Q: What is the target, and where does the binder sit on it?

A: It is a plasmid stabilization protein from the DPANN group of archaea. The binder is a nanobody, numbered sequentially along its chain, and its modelled site spans strands, loops and some helix. The structures and changes in binding described here are predictions, not measurements.

Q: Here is the target sequence: MYNIHWEEKALHELEKLDSKVSSRIFKKVESLKEGLHLSDIKRLKNSDYFRLRVGDYRIIFSFEDNTITVWKVGHRNHIYDRI

And here is the starting nanobody: QVQLVETGGGLVQAGGSLRLSCAASGNTSGIDQMGWFRQAPGKQRELVAAILPGGLTNYADSVKGRFTISRDNTKGSVYLQMNSLKPEDTAVYYCAAVVHYSDDWNTTYWGRGTQVTVSS

Folding the sequences together gives this model.
């Protein structure tokens, strides 16, 4: 139903992670099309961005025109330091 | 604390329509995700539809094309328009709202439920 677009930087960040962790993140992001675990999604304050929680990791995404765009992937301790 | 009250349930013939409403009260400013779940006797509670403040919606496959979720962010209200109802849609429907207290802590609040019965 929804299209998922991965920005090049976000894919690079994903690929740097341990393969087990990156696979979990990729599957969870793909599940956004189905949307069944919404307690892991939070709107970022004063923005049109959301974060998806996967264990200790966060995925920053936006939604517009039936497309989910993934902007960043990172550890919860650092993801918010760089916007 | 958030309190949720569902209205709009009832008995309807197959093929009919119902509109469920959920009113939130209490400290509603922290509500993020809202949704509808349902539970039929002897079955597990299942997600029916969910909606984010920005309008992203998700539906269970069994209801896609028939049910529509919407929300009023200013009131903290969520609605479920149910069309083309089938006997298998018979269940207690629960409103749910997620409040995030931190990046790692959230709580889901539930309404008491409203019965929907679809007769053949």
């Amino acid at each position: 139903m929804y299209n998922i677009h991965w920005e090049e930087k976000a894919l690079h960040e994903l690929e740097k992670l341990d393969s087990k962790v990156s696979s979990r993140i990729f599957k969870k992001v793909e599940s956004l099309k189905e949307g069944l675990h919404l307690s892991d999604i939070k709107r970022l304050k004063n923005s049109d961005y959301f974060r998806l929680r996967v264990g200790d990791y966060r995925i920053i995404f936006s939604f517009e025109d039936n497309t989910i765009t993934v902007w960043k992937v990172g550890h919860r301790n650092h993801i918010y330091d760089r916007i | 604390q958030v309190q949720l009250v569902e209205t709009g349930g009832g008995l309807v013939q197959a093929g009919g329509s119902l509109r469920l409403s959920c009113a939130a009260s209490g400290n509603t400013s922290g509500i993020d995700q809202m949704g509808w779940f349902r539970q039929a006797p002897g079955k597990q509670r299942e997600l029916v539809a969910a909606i984010l403040p920005g309008g992203l919606t998700n539906y269970a496959d069994s209801v896609k094309g028939r049910f529509t979720i919407s929300r009023d962010n200013t009131k903290g209200s969520v609605y479920l328009q149910m069309n083309s109802l089938k006997p298998e849609d018979t269940a207690v429907y629960y409103c749910a709202a997620v409040v995030h207290y931190s990046d790692d802590w959230n709580t889901t609040y539930w309404g008491r439920g409203t019965q929907v019965t679809v007769s053949s």

What happens when the nanobody takes Gln33 to Asn in CDR1 and His100 to Phe in CDR3?

A: Predicted affinity rises, and this design becomes the parent sequence, on which further mutations are made. The starting nanobody cannot be placed reliably on the target, so there are no earlier contacts to compare. Now Asn33 hydrogen-bonds to the target backbone at Leu38 and Ile41, while Phe100 rests against target Ser39 and Lys42. Either mutation, or both, could be responsible.

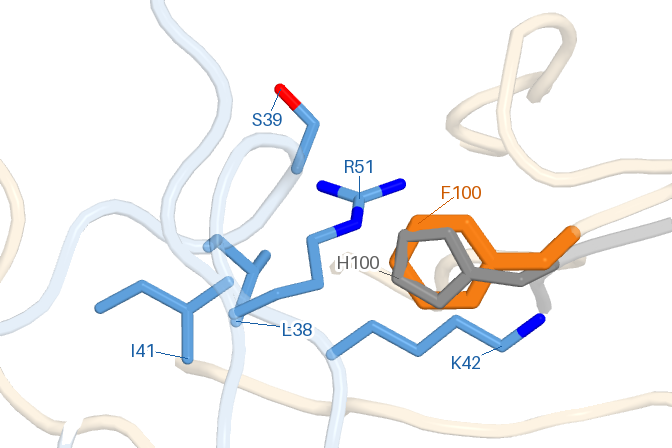
His100 to Phe, with the old side chain gray, the new one orange, and target residues including Ser39 and Lys42 blue. Dashes in these pictures mark polar contacts in a single prediction; the text goes by what most predictions agree on, which may be fewer bonds.

Q: What about Leu52 to Tyr with Leu56 to Phe, both in CDR2?

A: The pair is predicted to be beneficial and is kept. Both leucines lie against target Leu36 and Phe50, with Leu56 also reaching Phe63. Tyr52 instead contacts target Ile41 and hydrogen-bonds to the backbone of His37, while Phe56 settles among target Tyr2, Phe50, Phe61 and Phe63. A ring plausibly suits that aromatic cluster, though this design cannot separate the two mutations.

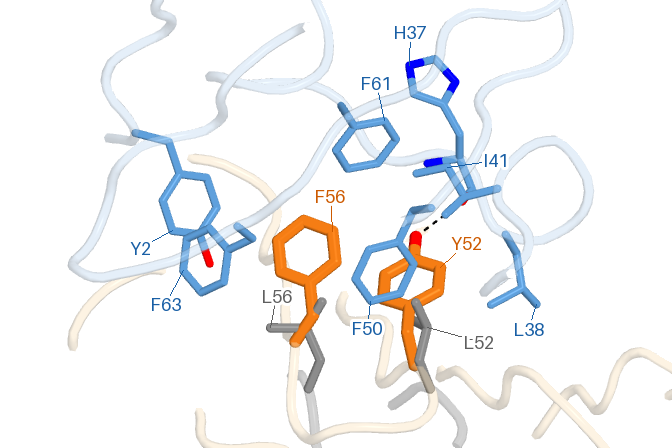
Leu52 to Tyr and Leu56 to Phe, with target Tyr2, His37, Ile41, Phe50, Phe61 and Phe63.

Q: How does Phe100 to Ser fare?

A: Predicted affinity falls, so Phe100 stays. Serine keeps the contact with target Lys42 but loses the ring's packing against Ser39. Binder Asn106 gains a hydrogen bond to the backbone of target Ser39, apparently too little to compensate.

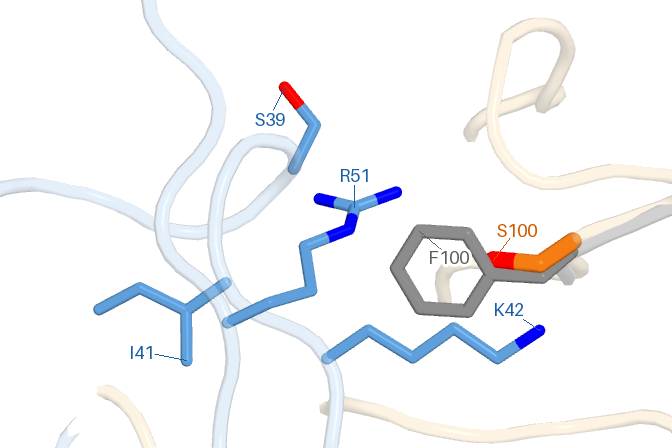
Phe100 to Ser, beside target Ser39 and Lys42.

Q: And Thr57 to Trp, in CDR2?

A: It is predicted to be neutral and is not adopted. Either residue hydrogen-bonds to target Tyr2 through its own backbone, which probably explains why the side chain matters little.

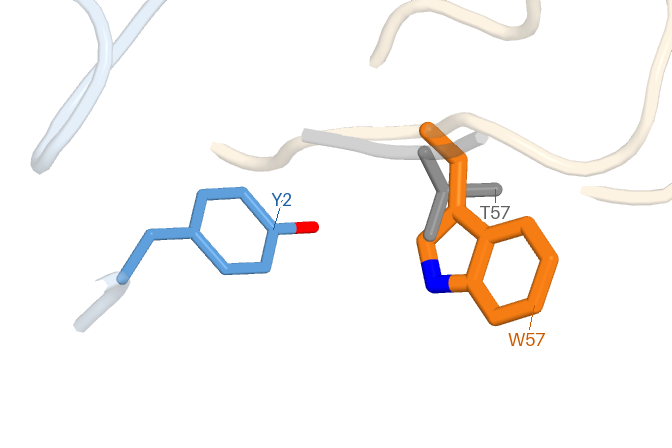
Thr57 to Trp, next to target Tyr2.

Q: What comes of Tyr52 to Thr together with Ser102 to Glu in CDR3?

A: Predicted affinity decreases sharply, and both are discarded. In the parent sequence, Tyr52 engages target His37 and Ile41, while Ser102 only grazes target Lys42. The mutant has no dependable modelled position, so its contacts cannot explain the result. Threonine may be too short to replace tyrosine, but the glutamate could also be responsible.

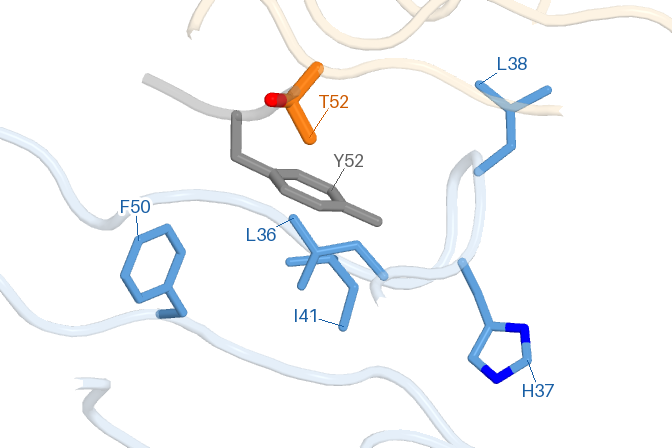
Tyr52 to Thr, with target His37, Leu38 and Ile41.

Q: What do Asp103 to Val and Asn106 to Gln do in CDR3?

A: They are predicted to be strongly deleterious, and neither is kept. Asp103 forms salt bridges with target Arg51 and Arg58 and a hydrogen bond with Tyr80, whereas uncharged valine merely brushes Arg51 and Tyr80. Gln106 hydrogen-bonds to target Ser39 and Arg53, which Asn106 hardly reaches. Losing the carboxylate beside the arginines is the likelier cause, though it is not tested alone.

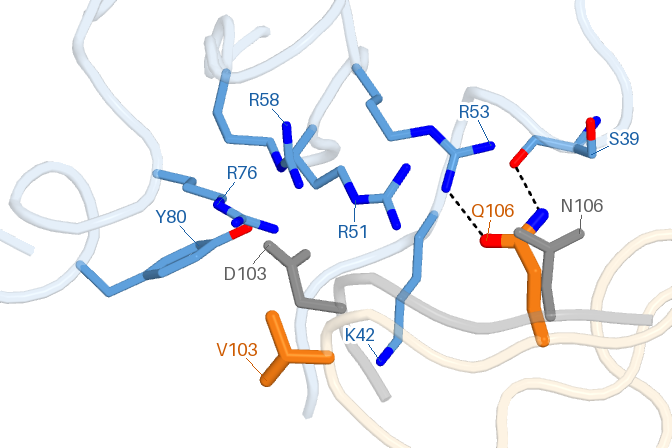
Asp103 to Val and Asn106 to Gln, with target Ser39, Arg51, Arg53, Arg58 and Tyr80.

Q: What about Asn58 to Gly, in CDR2?

A: It is predicted to boost binding greatly, and it joins the parent sequence. Asn58 hydrogen-bonds to the target backbone at Leu32 and Gly35 and leans on Leu36, while glycine makes only faint contact. However, binder Tyr52 gains hydrogen bonds to the target backbone at Gly35 and Leu38. Removing the side chain may let CDR2 seat better against this loop, so a residue with hydrogen bonds of its own can still be worth replacing.

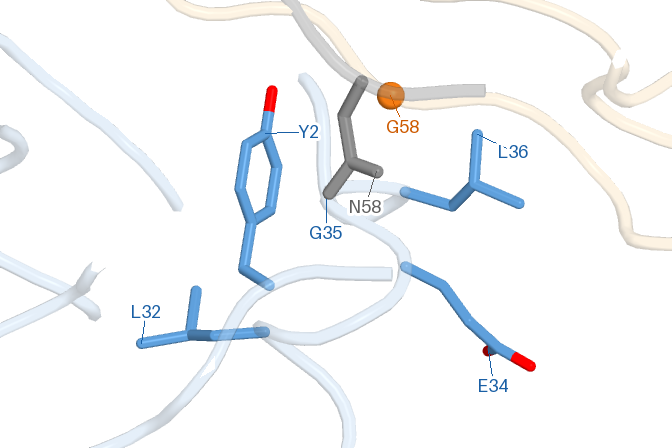
Asn58 to Gly, near target Leu32, Glu34, Gly35 and Leu36.

Q: What is the effect of Phe100 to Gln?

A: The mutation is predicted to diminish binding and is dropped. Glutamine retains contact with target Lys42 and adds a hydrogen bond to the backbone of Ile41, but like serine it gives up the packing against Ser39. This suggests that a flat ring is worth more here than an extra polar contact.

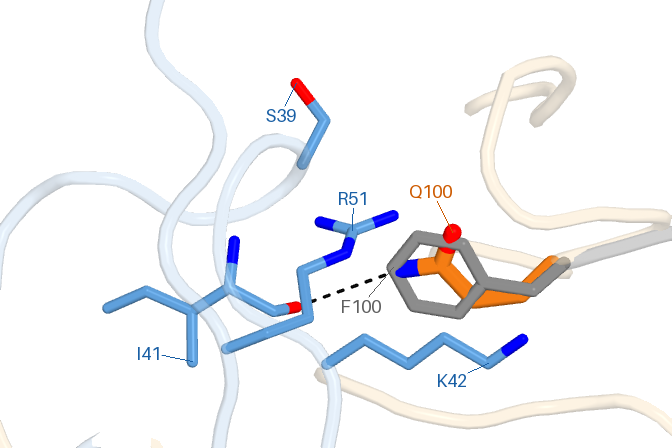
Phe100 to Gln, with target Ser39, Ile41 and Lys42.

Q: And Gly54 to Leu, in CDR2?

A: Predicted affinity increases, and Leu54 is carried forward. Glycine scarcely reaches target Arg43, whereas leucine lies against Arg43, Asp48 and Phe50. It probably fills unused space at the edge of the aromatic cluster, where even charged residues offer carbon atoms to pack against.

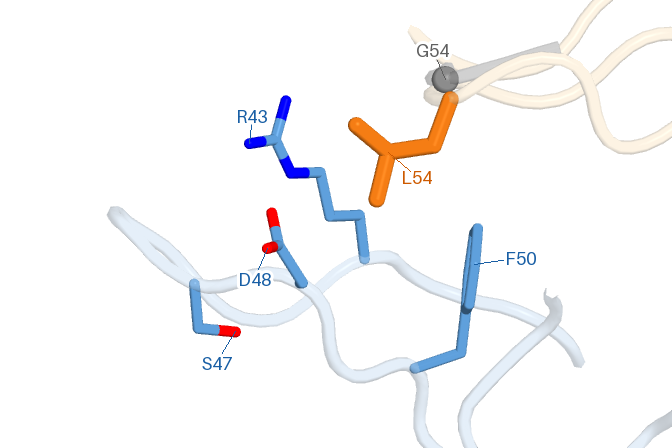
Gly54 to Leu, among target Arg43, Ser47, Asp48 and Phe50.

Q: How about Trp105 to Gly with Asn106 to Tyr, in CDR3?

A: Predicted affinity is essentially unchanged, so the parent sequence stands. Neither tryptophan nor glycine at 105 makes lasting contact with the target. Tyr106 turns a glancing contact with target Ser39 into packing and a hydrogen bond. Both mutations may matter little, or their effects may cancel.

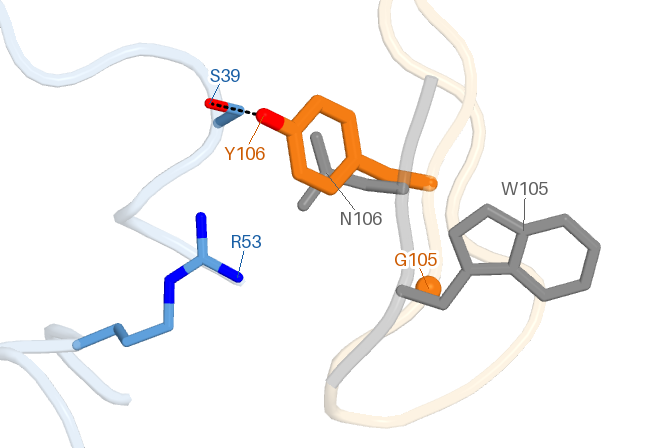
Trp105 to Gly and Asn106 to Tyr, with target Ser39 and Arg53.

Q: What does Asp32 to Glu do in CDR1?

A: It is predicted to be neutral and is left out. Aspartate does not consistently reach the target, and the longer glutamate only skims target Lys42 and Arg43. The charges are complementary, but no salt bridge forms.

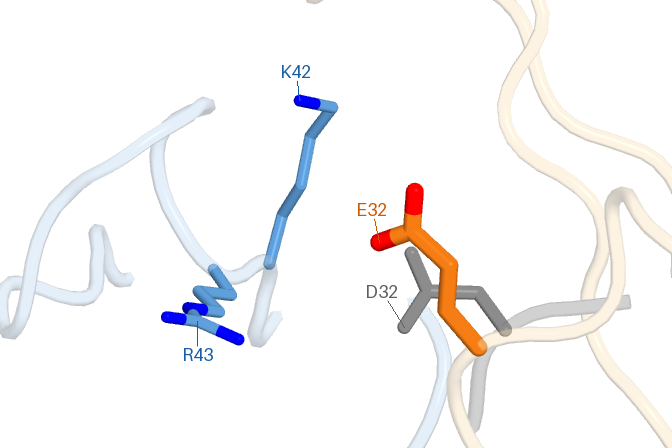
Asp32 to Glu, near target Lys42 and Arg43.

Q: And Thr28 to Ile, in the same loop?

A: Predicted affinity holds level, and Thr28 remains. Neither residue engages the target, so the added hydrophobic surface presumably has nothing there to bury itself against.

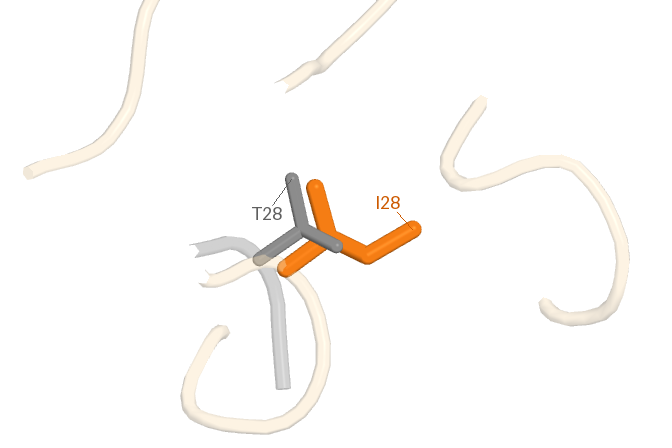
Thr28 to Ile, with no target residue close enough to draw.

Q: What happens with Phe56 to Asp?

A: Predicted affinity falls steeply, and the mutation is rejected. In the parent sequence, Phe56 is surrounded by target Tyr2, Ile41, Phe50, Phe61, Phe63 and Ile68. Of these, aspartate keeps only Phe50 and Phe63, and binder Tyr52 also loses its hold on target Leu38. A new salt bridge from Asp56 to target Arg43 seems poor compensation for putting a charge in a hydrophobic pocket.

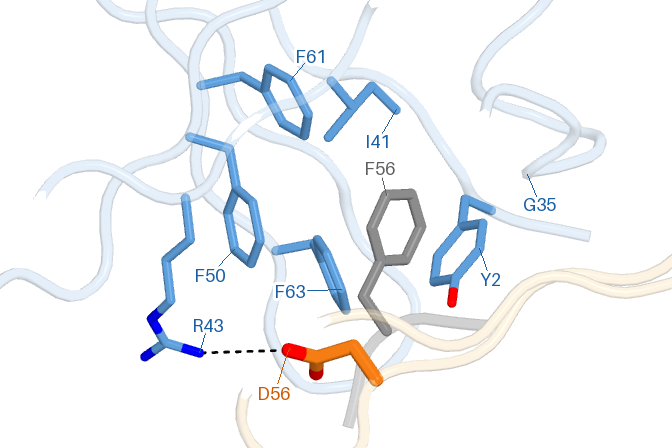
Phe56 to Asp, with target Tyr2, Arg43, Phe50, Phe61 and Phe63.

Q: What about Gly35 to Tyr in CDR1, combined with Leu54 to Trp?

A: This design is predicted to be highly deleterious and is set aside. In the parent sequence, binder Gly35 lightly touches target Leu38, and Leu54 fits against target Arg43, Asp48 and Phe50. With both enlarged, the nanobody can no longer be positioned with confidence. Crowding is a reasonable guess, but it cannot be pinned on either mutation.

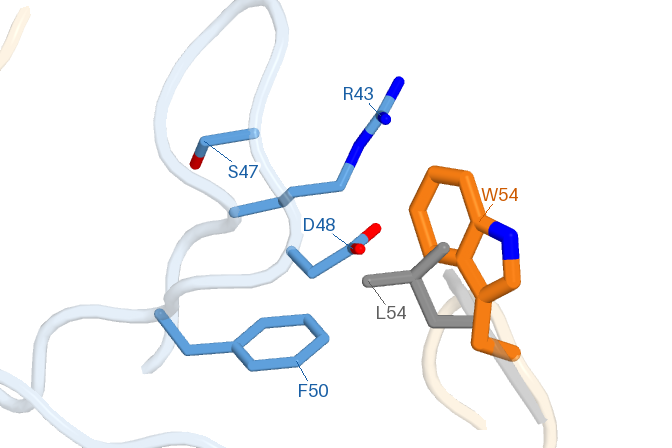
Leu54 to Trp, beside target Arg43, Asp48 and Phe50.

Q: How does Phe100 to Tyr compare?

A: It is predicted to be neutral, so phenylalanine is retained. Tyrosine preserves the packing against target Ser39 and Lys42 and adds hydrogen bonds to the backbone of Ser39 and Ile41. Taken with serine and glutamine, this points to the ring as the useful feature. The new bonds may only repay the cost of taking the hydroxyl out of water.

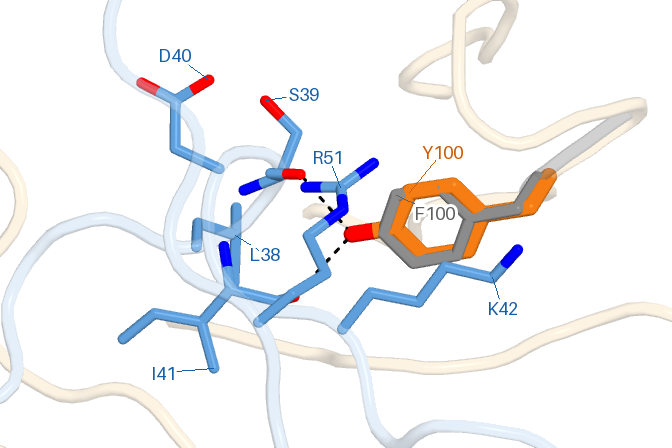
Phe100 to Tyr, with target Ser39, Ile41 and Lys42.

Q: And Phe56 to Ile?

A: Predicted affinity decreases, though less than with aspartate, and Phe56 stays. Of the pocket that surrounds the ring, isoleucine contacts only target Phe63. Being hydrophobic appears insufficient without phenylalanine's reach and flat shape.

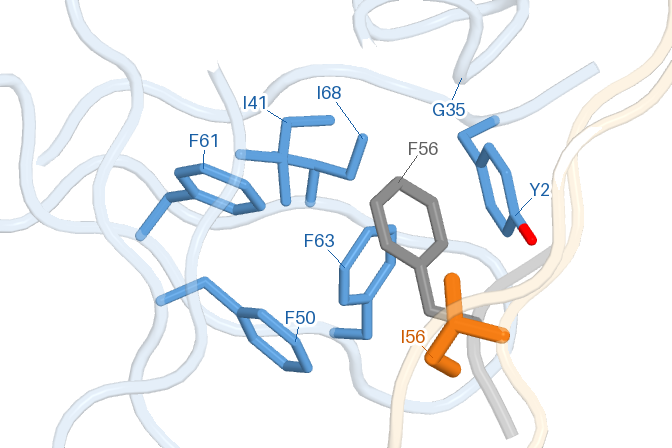
Phe56 to Ile, among target Tyr2, Ile41, Phe50, Phe61, Phe63 and Ile68.

Q: What does Tyr59 to Trp do in CDR2?

A: Predicted affinity stays about the same, and Tyr59 is kept. Both residues make a backbone-to-backbone hydrogen bond with target Glu34, which does not involve either ring.

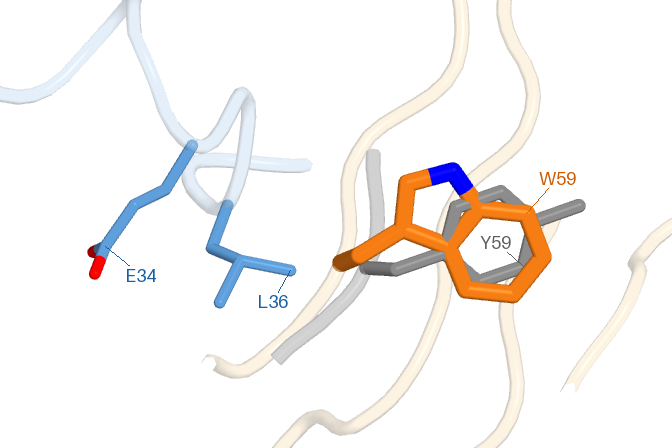
Tyr59 to Trp, near target Glu34 and Leu36.

Q: Which design is best overall?

A: The one carrying Gln33 to Asn, Leu52 to Tyr, Gly54 to Leu, Leu56 to Phe, Asn58 to Gly and His100 to Phe. Its predicted affinity is far above that of the starting nanobody, and its interface is modelled with confidence.

Its sequence is: QVQLVETGGGLVQAGGSLRLSCAASGNTSGIDNMGWFRQAPGKQRELVAAIYPLGFTGYADSVKGRFTISRDNTKGSVYLQMNSLKPEDTAVYYCAAVVFYSDDWNTTYWGRGTQVTVSS

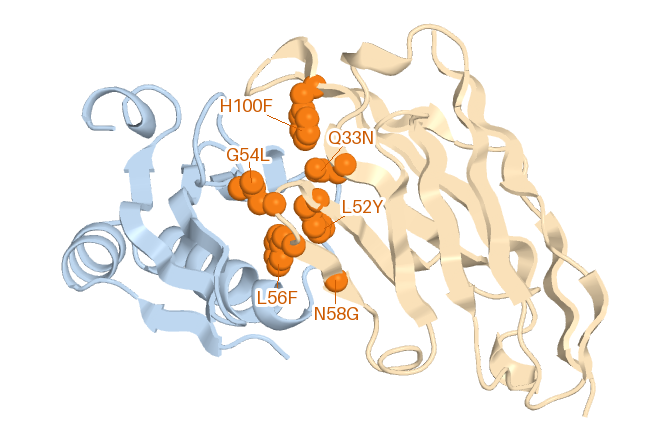
The whole final complex, with the target pale blue, the binder pale orange, and side chains that differ from the start as orange spheres.

Q: So what does this target want from a binder?

A: The predictions favor a CDR2 that fills the target's aromatic pocket with Phe56 and covers its edge with Leu54. Along the target stretch from Gly35 to Lys42, they favor side chains that hydrogen-bond to backbone, namely binder Tyr52 and Asn33, although neither is tested alone. Glycine is preferred to asparagine at binder position 58, and position 100 does best with a ring, either Phe or Tyr. Acidic CDR3 residues suit the target's basic patch, with Asp103 pairing with target Arg51 and Arg58, and Asp104 with target Arg58 and Arg76.

The predictions disfavor an acidic or smaller aliphatic residue at binder position 56, and a polar residue without a ring at 100. Paired mutations also suggest caution about shortening Tyr52, removing the charge of Asp103, or adding bulk at 35 and 54 together. Little is expected from changing side chains that miss the target, as at 28, or residues that bond through their backbone, as at 57 and 59.